A phenylalanine on a strand of the target sits in the middle of this site, with the binder's first strand on one side and its helix on the other. The target is an inducible metalloproteinase inhibitor-like protein from Centruroides scorpions, possibly a single domain of it, and the binder is a 65-residue miniprotein. All structures and binding changes here come from computer predictions, not from experiments.

Target sequence: MKLLIKSQLLLIFFVFIEGKPANVSVCSDPNEEFRLTGCEKQCSENIPEHCNGPRCMCKWDFARKGKKCVALKDCVRQFCTDPNAKFNSASGGERLCMSYGGIVYFDSFVPIPSCDCKPGYLHNCSLYNKCITEKECKNRMENPIKCF

Starting binder: MDFFKFKFYDRYDDRTRVYYALVDDDGNVEISDDDDDFPDDVLRAFKAYVYKKDKIKVKLLILSQ

Predicted complex (target, then binder):
């Protein structure tokens, strides 16, 4: 009686312990985790976030890039596709070259992630546009363009 | 209501002017001292900048939860 009770209790514990693998990742990406609520980070600033749960979402230090979750550092490389730009996680100011070669300097009280033009470059008319050289910008005084 | 500061360098005048802008919750923009020399393309660039910041700001708030 005493030995049979111990054996049945061990079987019950083994069944409950082995049932735990059903809680091991239901997510196909190793950088995902199942969440009941919350939002996942996105690599692109232009992609709306989905805060619908329950579902698989990127782990805290990862962000969604297509169907995969990538480390934030890999997001940064994709975030800036312009070779004349560099990611700045806390950009406080950007420079834009306008139609006649004038320069707009945007300052912000709240720094935001941005693709900042490298030294010697500035954005062509808009923060969404590629970086151009300061020489090209200066040339607009003589050869204006239409920014919009 | 959001408050912005920006500068515009005019190559013809070789002068940099400072502007202050208020953007209300409906997206209406009021800019200080813009009556005479404020180019339309600069205004459009500022509005695009404000829109970009609002999208990033909301995204960061959601991610911080």
């Amino acid at each position: 009686m005493k030995l049979l009770i111990k054996s049945q209790l061990l079987l019950i514990f083994f069944v409950f312990i082995e049932g735990k693998p059903a809680n091991v990742s239901v997510c196909s990406d190793p950088n995902e985790e199942f969440r009941l609520t919350g939002c996942e980070k996105q690599c692109s600033e232009n992609i709306p976030e989905h805060c619908n749960g329950p579902r698989c979402m990127c782990k805290w230090d990862f962000a969604r890039k297509g169907k995969k979750c990538v480390a934030l550092k890999d997001c940064v490389r994709q975030f800036c596709t312009d070779p004349n730009a560099k990611f700045n996680s806390a950009s406080g100011g950007e420079r834009l070259c306008m139609s006649y070669g004038g320069i707009v300097y945007f300052d912000s009280f709240v720094p935001i992630p941005s693709c900042d033009c490298k030294p010697g470059y500035l954005h062509n008319c808009s923060l969404y546009n590629k970086c151009i050289t300061e020489k090209e910008c200066k040339n607009r005084m003589e050869n204006p363009i239409k920014c919009f | 209501m959001d408050f912005f500061k920006f500068k515009f360098y005019d190559r013809y005048d070789d002068r940099t002017r400072v502007y202050y802008a208020l953007v209300d919750d409906d997206g209406n923009v009021e800019i200080s001292d813009d009556d005479d020399d404020f180019p339309d393309d600069v205004l459009r660039a500022f509005k695009a900048y404000v829109y970009k910041k609002d999208k990033i700001k909301v995204k960061l708030l959601i991610l911080s939860q």

That phenylalanine is the target's Phe106, and the binder's Phe6, Phe46 and Tyr49 gather around it. The binder's first strand pairs through its backbone with the target's Ile103 and Tyr105, while its helix lies across the target's Met98, Phe148, Leu127 and Ile112. This starting binder is the current lead, and each design is made from, and compared with, the lead at the time.

## Design 1: positions 7 and 45

Swapping lysine 7 to glutamate and alanine 45 to leucine is predicted to diminish binding sharply. In the lead, the binder's Lys7 lies along the target's Tyr105, and its Ala45 fits against the target's Met98 and Phe148. The variant cannot be placed reliably on the target, so its contacts are unknown. Leucine may be too bulky here, but the charge reversal could also be responsible.

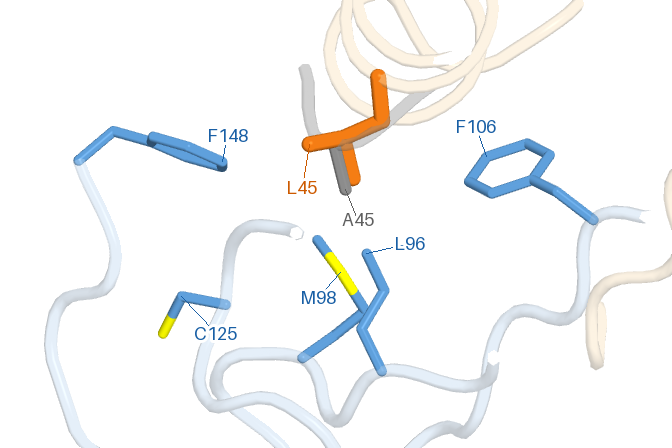
Alanine 45 to leucine near the target's Met98, Phe106 and Phe148, with the old side chain gray, the new one orange and target residues blue. These views use one predicted model apiece and draw its polar contacts as dashes; some don't hold up in repeat predictions, and the text doesn't count them.

## Design 2: position 49

Tyrosine 49 to phenylalanine is predicted to diminish binding. The swap removes only a hydroxyl, and either ring rests against the target's Phe106 and Leu127. The contacts do not explain the loss.

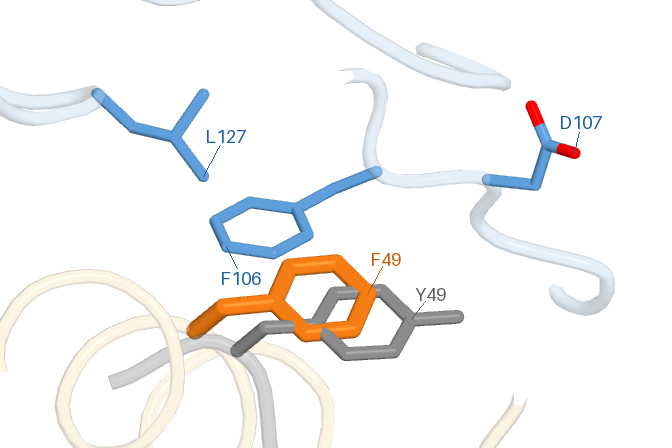
Tyrosine 49 to phenylalanine beside the target's Phe106, Asp107 and Leu127.

## Design 3: positions 5 and 60

With lysine 5 to arginine and leucine 60 to valine, predicted binding falls steeply. The binder's Lys5 only grazes the target's Asp107, whereas arginine forms a salt bridge and a backbone hydrogen bond with it. Neither residue at position 60 holds a steady contact. The binder also moves: its Lys52 gains a hydrogen bond to the target's Ser114, while its Lys53 loses one to Ser108. An attractive new salt bridge does not guarantee a better interface.

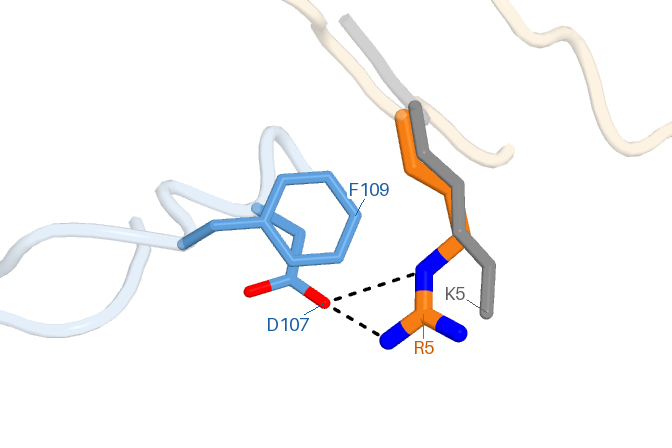
Lysine 5 to arginine near the target's Asp107 and Phe109.

## Design 4: position 8

Phenylalanine 8 to isoleucine is predicted to diminish binding greatly. The binder's ring spans the target's Gly102, Ile103 and Val104, but isoleucine reaches only Val104. Gains along the binder's helix, including a hydrogen bond from Tyr49 to the backbone of the target's Ser108, do not compensate. A broad ring probably covers this stretch of strand better than a short, branched side chain.

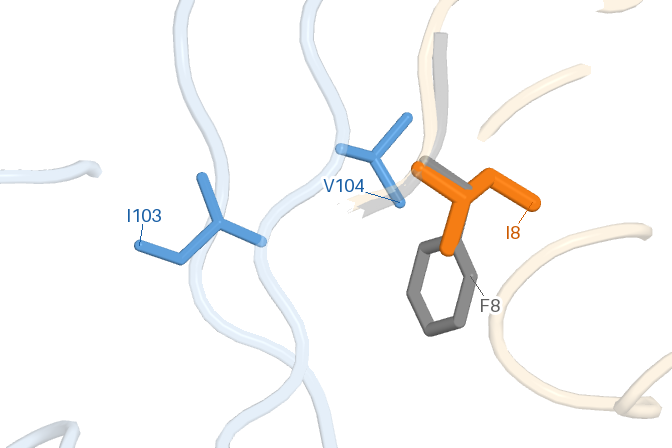
Phenylalanine 8 to isoleucine against the target's Ile103 and Val104.

## Design 5: position 45

A large drop in predicted binding follows alanine 45 to threonine. Threonine touches the target's Phe106 in place of Met98 and Phe148, and the binder settles differently, losing contacts with the target's Phe109, Leu127 and Ser108. This swap stands alone, and it suggests that the helix needs a small side chain here to sit close. Threonine also brings a hydroxyl into greasy surroundings and suits helices less well than alanine.

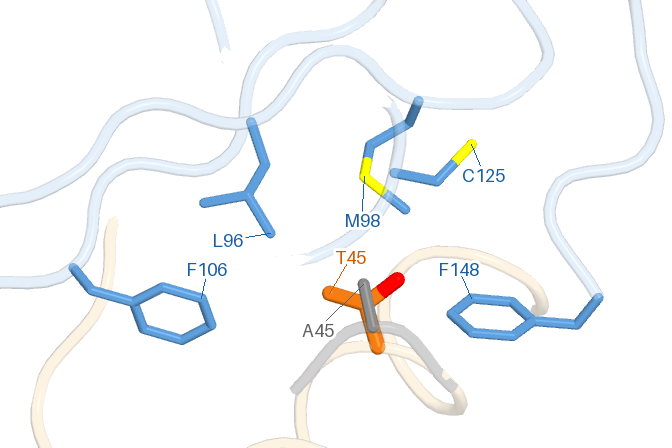
Alanine 45 to threonine among the target's Leu96, Met98, Phe106 and Phe148.

## Design 6: position 6

Phenylalanine 6 to arginine is predicted to diminish binding severely. The binder's Phe6 leans on the target's Phe106, and with arginine no dependable arrangement of the complex emerges. The likely cost is putting a charge into a hydrophobic cluster.

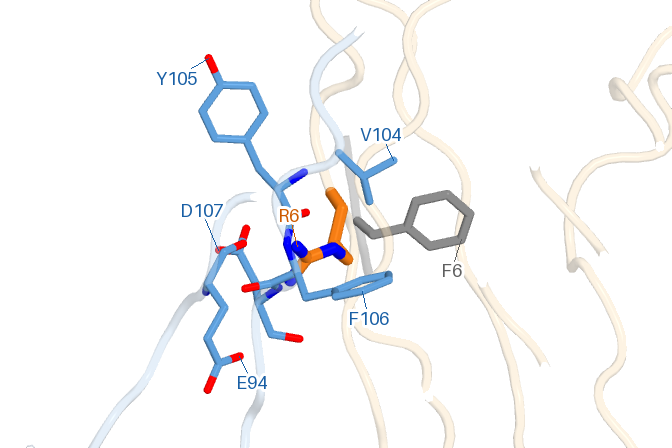
Phenylalanine 6 to arginine near the target's Glu94, Val104 and Phe106.

## Design 7: positions 7 and 51

Together, lysine 7 to histidine and tyrosine 51 to tryptophan are predicted to diminish binding. Histidine keeps the backbone hydrogen bond and packing with the target's Tyr105. The binder's Tyr51 just brushes the target's Tyr128, while tryptophan meets Gly38 and Cys39 in a repositioned complex. The binder's Asp54 reaches the target's Trp60, but its Phe3 leaves Phe109. The new contacts may be a poor trade, though the swaps cannot be separated.

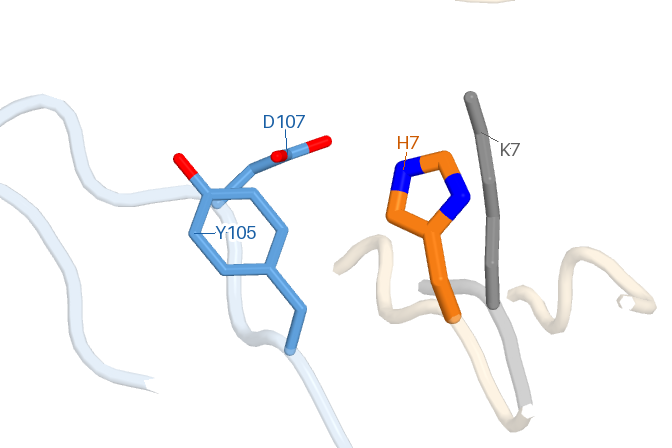
Lysine 7 to histidine beside the target's Tyr105 and Asp107.

## Design 8: positions 6 and 49

Phenylalanine 6 to isoleucine with tyrosine 49 to phenylalanine is predicted to boost binding. Both binder positions still touch the target's Phe106, and Phe49 exchanges the target's Leu127 for Glu94. The strand pairing moves toward the binder's N-terminus: Tyr9 lets go of the target's Ile103, while Phe3 gains a backbone hydrogen bond with the target's Phe109. The binder's Phe4 now meets the target's Ser108, and its Tyr20 meets Phe109.

Design 2 differs only in lacking Ile6, so isoleucine makes the difference when Phe49 is present. Perhaps its smaller hydrophobic side chain lets the binder reseat around the target's Phe106. Both swaps carry forward into the current lead.

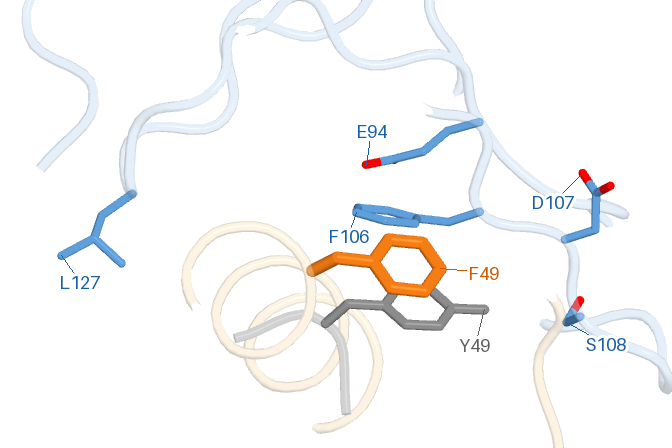
Tyrosine 49 to phenylalanine near the target's Glu94, Phe106 and Leu127.

## Design 9: positions 3 and 45

Predicted binding diminishes with phenylalanine 3 to lysine and alanine 45 to asparagine. Lysine keeps the backbone bond and packing with the target's Phe109. Asparagine stays by the target's Phe106 but trades Met98 and Phe148 for Leu96 and a hydrogen bond to the Leu127 backbone. The binder's Arg44 also loses the target's Phe148. This fits a preference for alanine at 45, although removing the ring at position 3 may contribute.

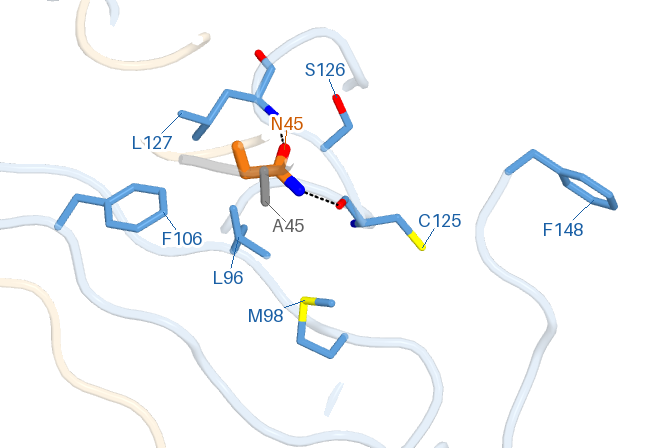
Alanine 45 to asparagine among the target's Leu96, Met98, Phe106, Leu127 and Phe148.

## Design 10: position 48

Alanine 48 to arginine leaves predicted binding essentially unchanged. Arginine keeps alanine's contact with the target's Phe148 and adds a hydrogen bond to the Cys125 backbone, while the binder's Ala45 loses touch with Phe148. Gain and loss may cancel. The position seems to have room for a long side chain, but the lead keeps alanine.

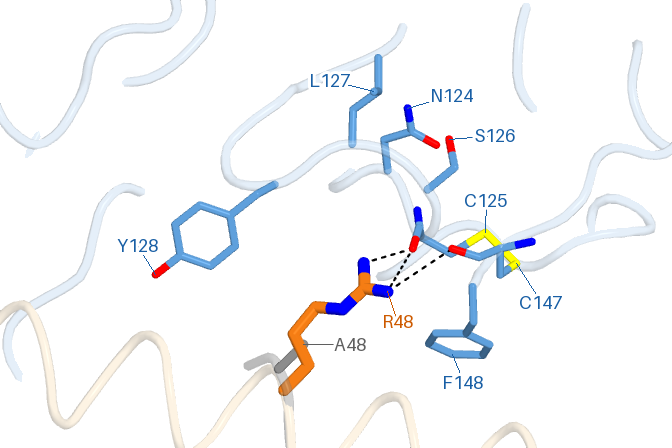
Alanine 48 to arginine near the target's Cys125 and Phe148.

## Design 11: positions 7 and 56

Lysine 7 to leucine plus isoleucine 56 to glutamate is predicted to diminish binding. Leucine preserves the contacts with the target's Tyr105. The binder's Ile56 lies against the target's Phe79, Pro113 and Ser114, whereas glutamate touches only Ile112. The strand pairing slides back toward the target's Ile103 and loses its backbone bond to Phe109. A charge on this largely nonpolar patch is a plausible cause, though neither swap is tested alone.

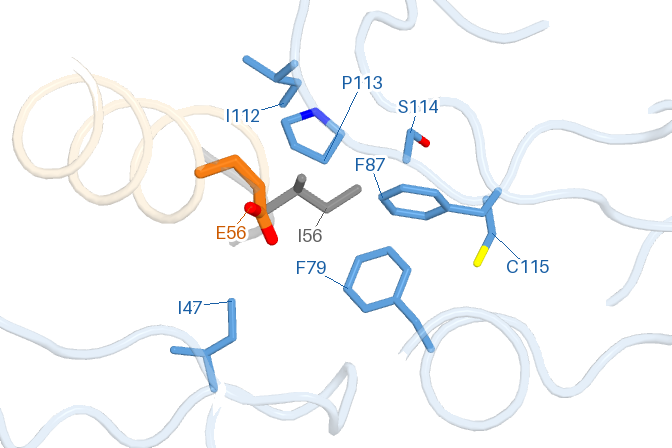
Isoleucine 56 to glutamate near the target's Phe79, Ile112, Pro113 and Ser114.

## Design 12: position 53

Lysine 53 to tryptophan is predicted to boost binding. In the lead, this lysine forms a salt bridge with the target's Glu94, hydrogen bonds to Ser114 and touches Ile112. Tryptophan gives up the polar bonds and lies across the target's Ile112 and Pro113. The binder's Phe49 also reaches Ile112, and its Lys52 reaches the target's Tyr128. Covering the nonpolar loop with a broad ring appears to be worth more than lysine's bonds, and this design becomes the current lead.

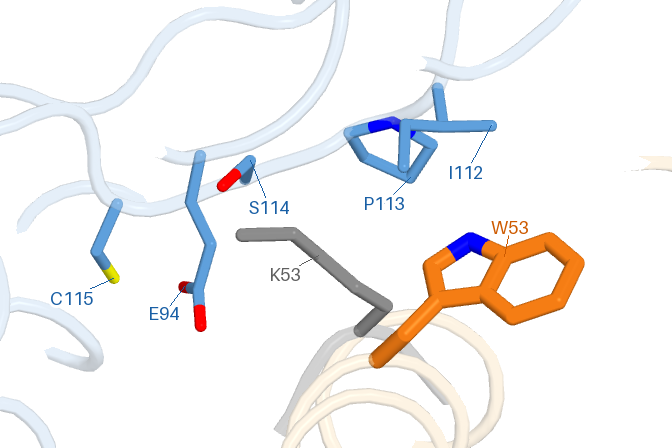
Lysine 53 to tryptophan near the target's Glu94, Ile112, Pro113 and Ser114.

## Design 13: positions 41 and 53

The pairing of aspartate 41 to glutamate with tryptophan 53 to asparagine is predicted to diminish binding. Glutamate keeps the target's Met98 and adds Phe148 and hydrogen bonds to Ser99. Asparagine leaves the target's Ile112 and Pro113 for Ile47 and the Pro48 backbone. The binder swings toward the target's Trp60, and its Ile56 comes off Pro113. Losing the binder's tryptophan probably matters, given design 12, but the glutamate's share is unknown.

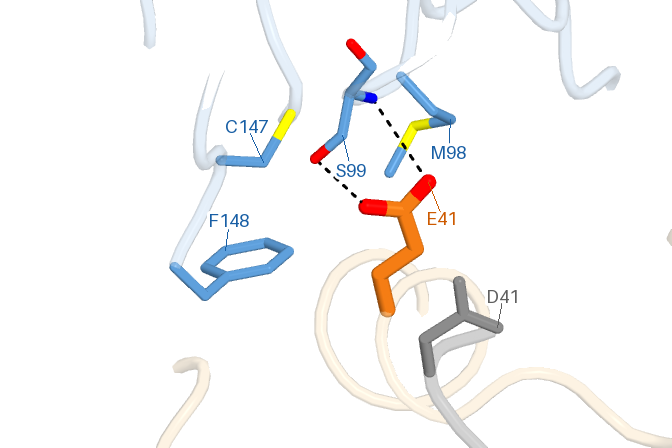
Aspartate 41 to glutamate beside the target's Met98, Ser99 and Phe148.

## Design 14: positions 4 and 49

Phenylalanine 4 to tyrosine and phenylalanine 49 to tyrosine are predicted to diminish binding steeply. Both rings keep their target partners: Ser108 for position 4, and Glu94, Phe106 and Ile112 for position 49. Elsewhere, the binder's Ala48 loses the target's Phe148, its Lys52 loses Leu127, and its Lys5 moves from Asp107 to Phe109. These changes hardly explain so large a drop. An added hydroxyl may be awkward to bury here, though tyrosine at 49 outperforms phenylalanine in the starting binder.

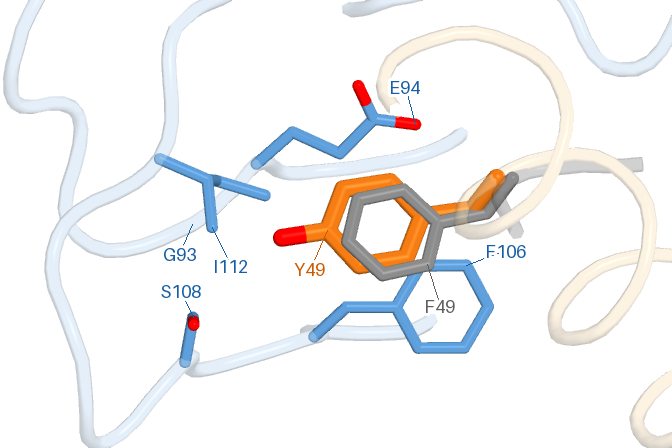
Phenylalanine 49 to tyrosine among the target's Glu94, Phe106 and Ile112.

## Design 15: position 64

Serine 64 to glutamine makes no real difference to predicted binding. Serine only skims the target's Lys41, and glutamine finds no lasting partner, although the binder's Leu60 picks up the target's Phe87. This end of the helix seems peripheral, and the swap is not kept.

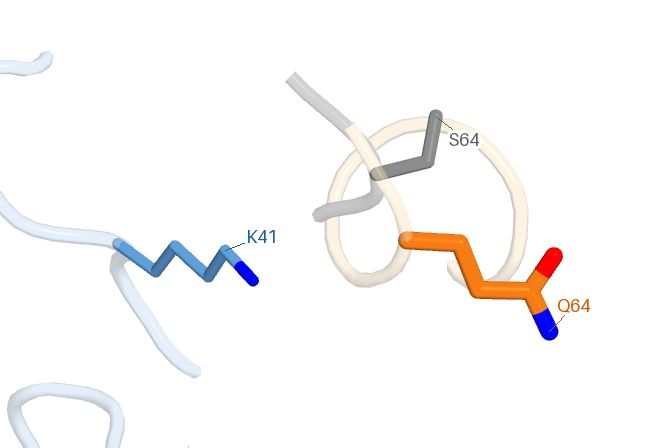
Serine 64 to glutamine near the target's Lys41.

## Design 16: position 8

Phenylalanine 8 to isoleucine, now made in the current lead, is predicted to diminish binding. Both side chains touch only the target's Val104, but the binder moves. Its Tyr9 pairs with the target's Ile103 again, while its Phe3 loses the backbone bond to Phe109 and its Ala45 leaves Met98. With design 4, this suggests that the ring helps seat the strand in either arrangement.

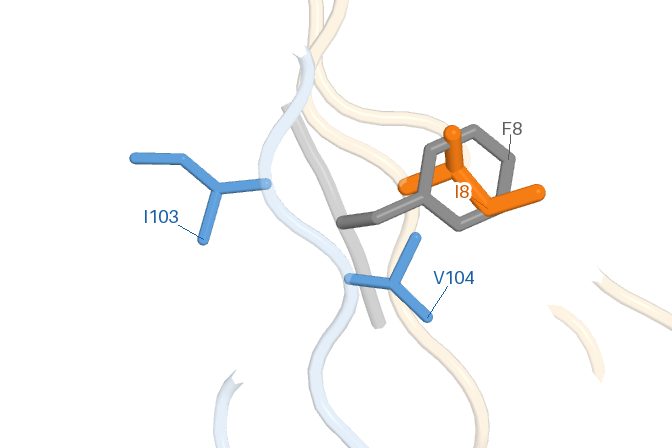
Phenylalanine 8 to isoleucine beside the target's Ile103 and Val104.

## The final binder

Design 12 is the best overall, carrying phenylalanine 6 to isoleucine, tyrosine 49 to phenylalanine and lysine 53 to tryptophan. Its interface is modelled with confidence, and it is predicted to bind far better than the start.

Final binder: MDFFKIKFYDRYDDRTRVYYALVDDDGNVEISDDDDDFPDDVLRAFKAFVYKWDKIKVKLLILSQ

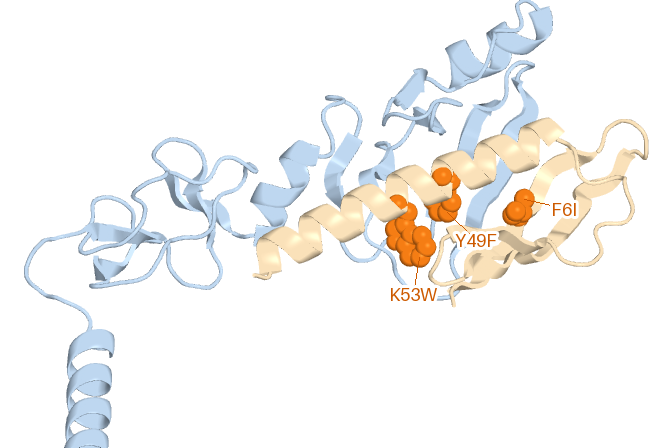
The whole final complex, with the target pale blue, the binder pale orange and side chains that differ from the start as orange spheres.

## What this target wants

The predictions favor a binder strand whose positions 3, 5 and 7 pair through the backbone with the target's Phe109, Asp107 and Tyr105, with phenylalanine at position 8 over Val104. Around the target's Phe106 they favor a hydrophobic cluster of the binder's Ile6, Phe46 and Phe49, with Phe49 favored only in the company of Ile6.

Along the binder's helix, they favor alanine at 45 against the target's Met98 and Phe148, tryptophan at 53 over Ile112 and Pro113, and probably a hydrophobic residue at 56. The binder's Lys52 supplies a salt bridge to the target's Glu94 in the final model, and positions 48 and 64 tolerate the polar swaps tried.

The predictions argue against arginine at binder position 6, isoleucine at 8 and larger side chains at 45. On less direct evidence, they also disfavor a charge at 56 and adding hydroxyls at 4 and 49 together. New hydrogen bonds and salt bridges are not enough to boost predicted binding in these designs, and close hydrophobic fit is the better guide.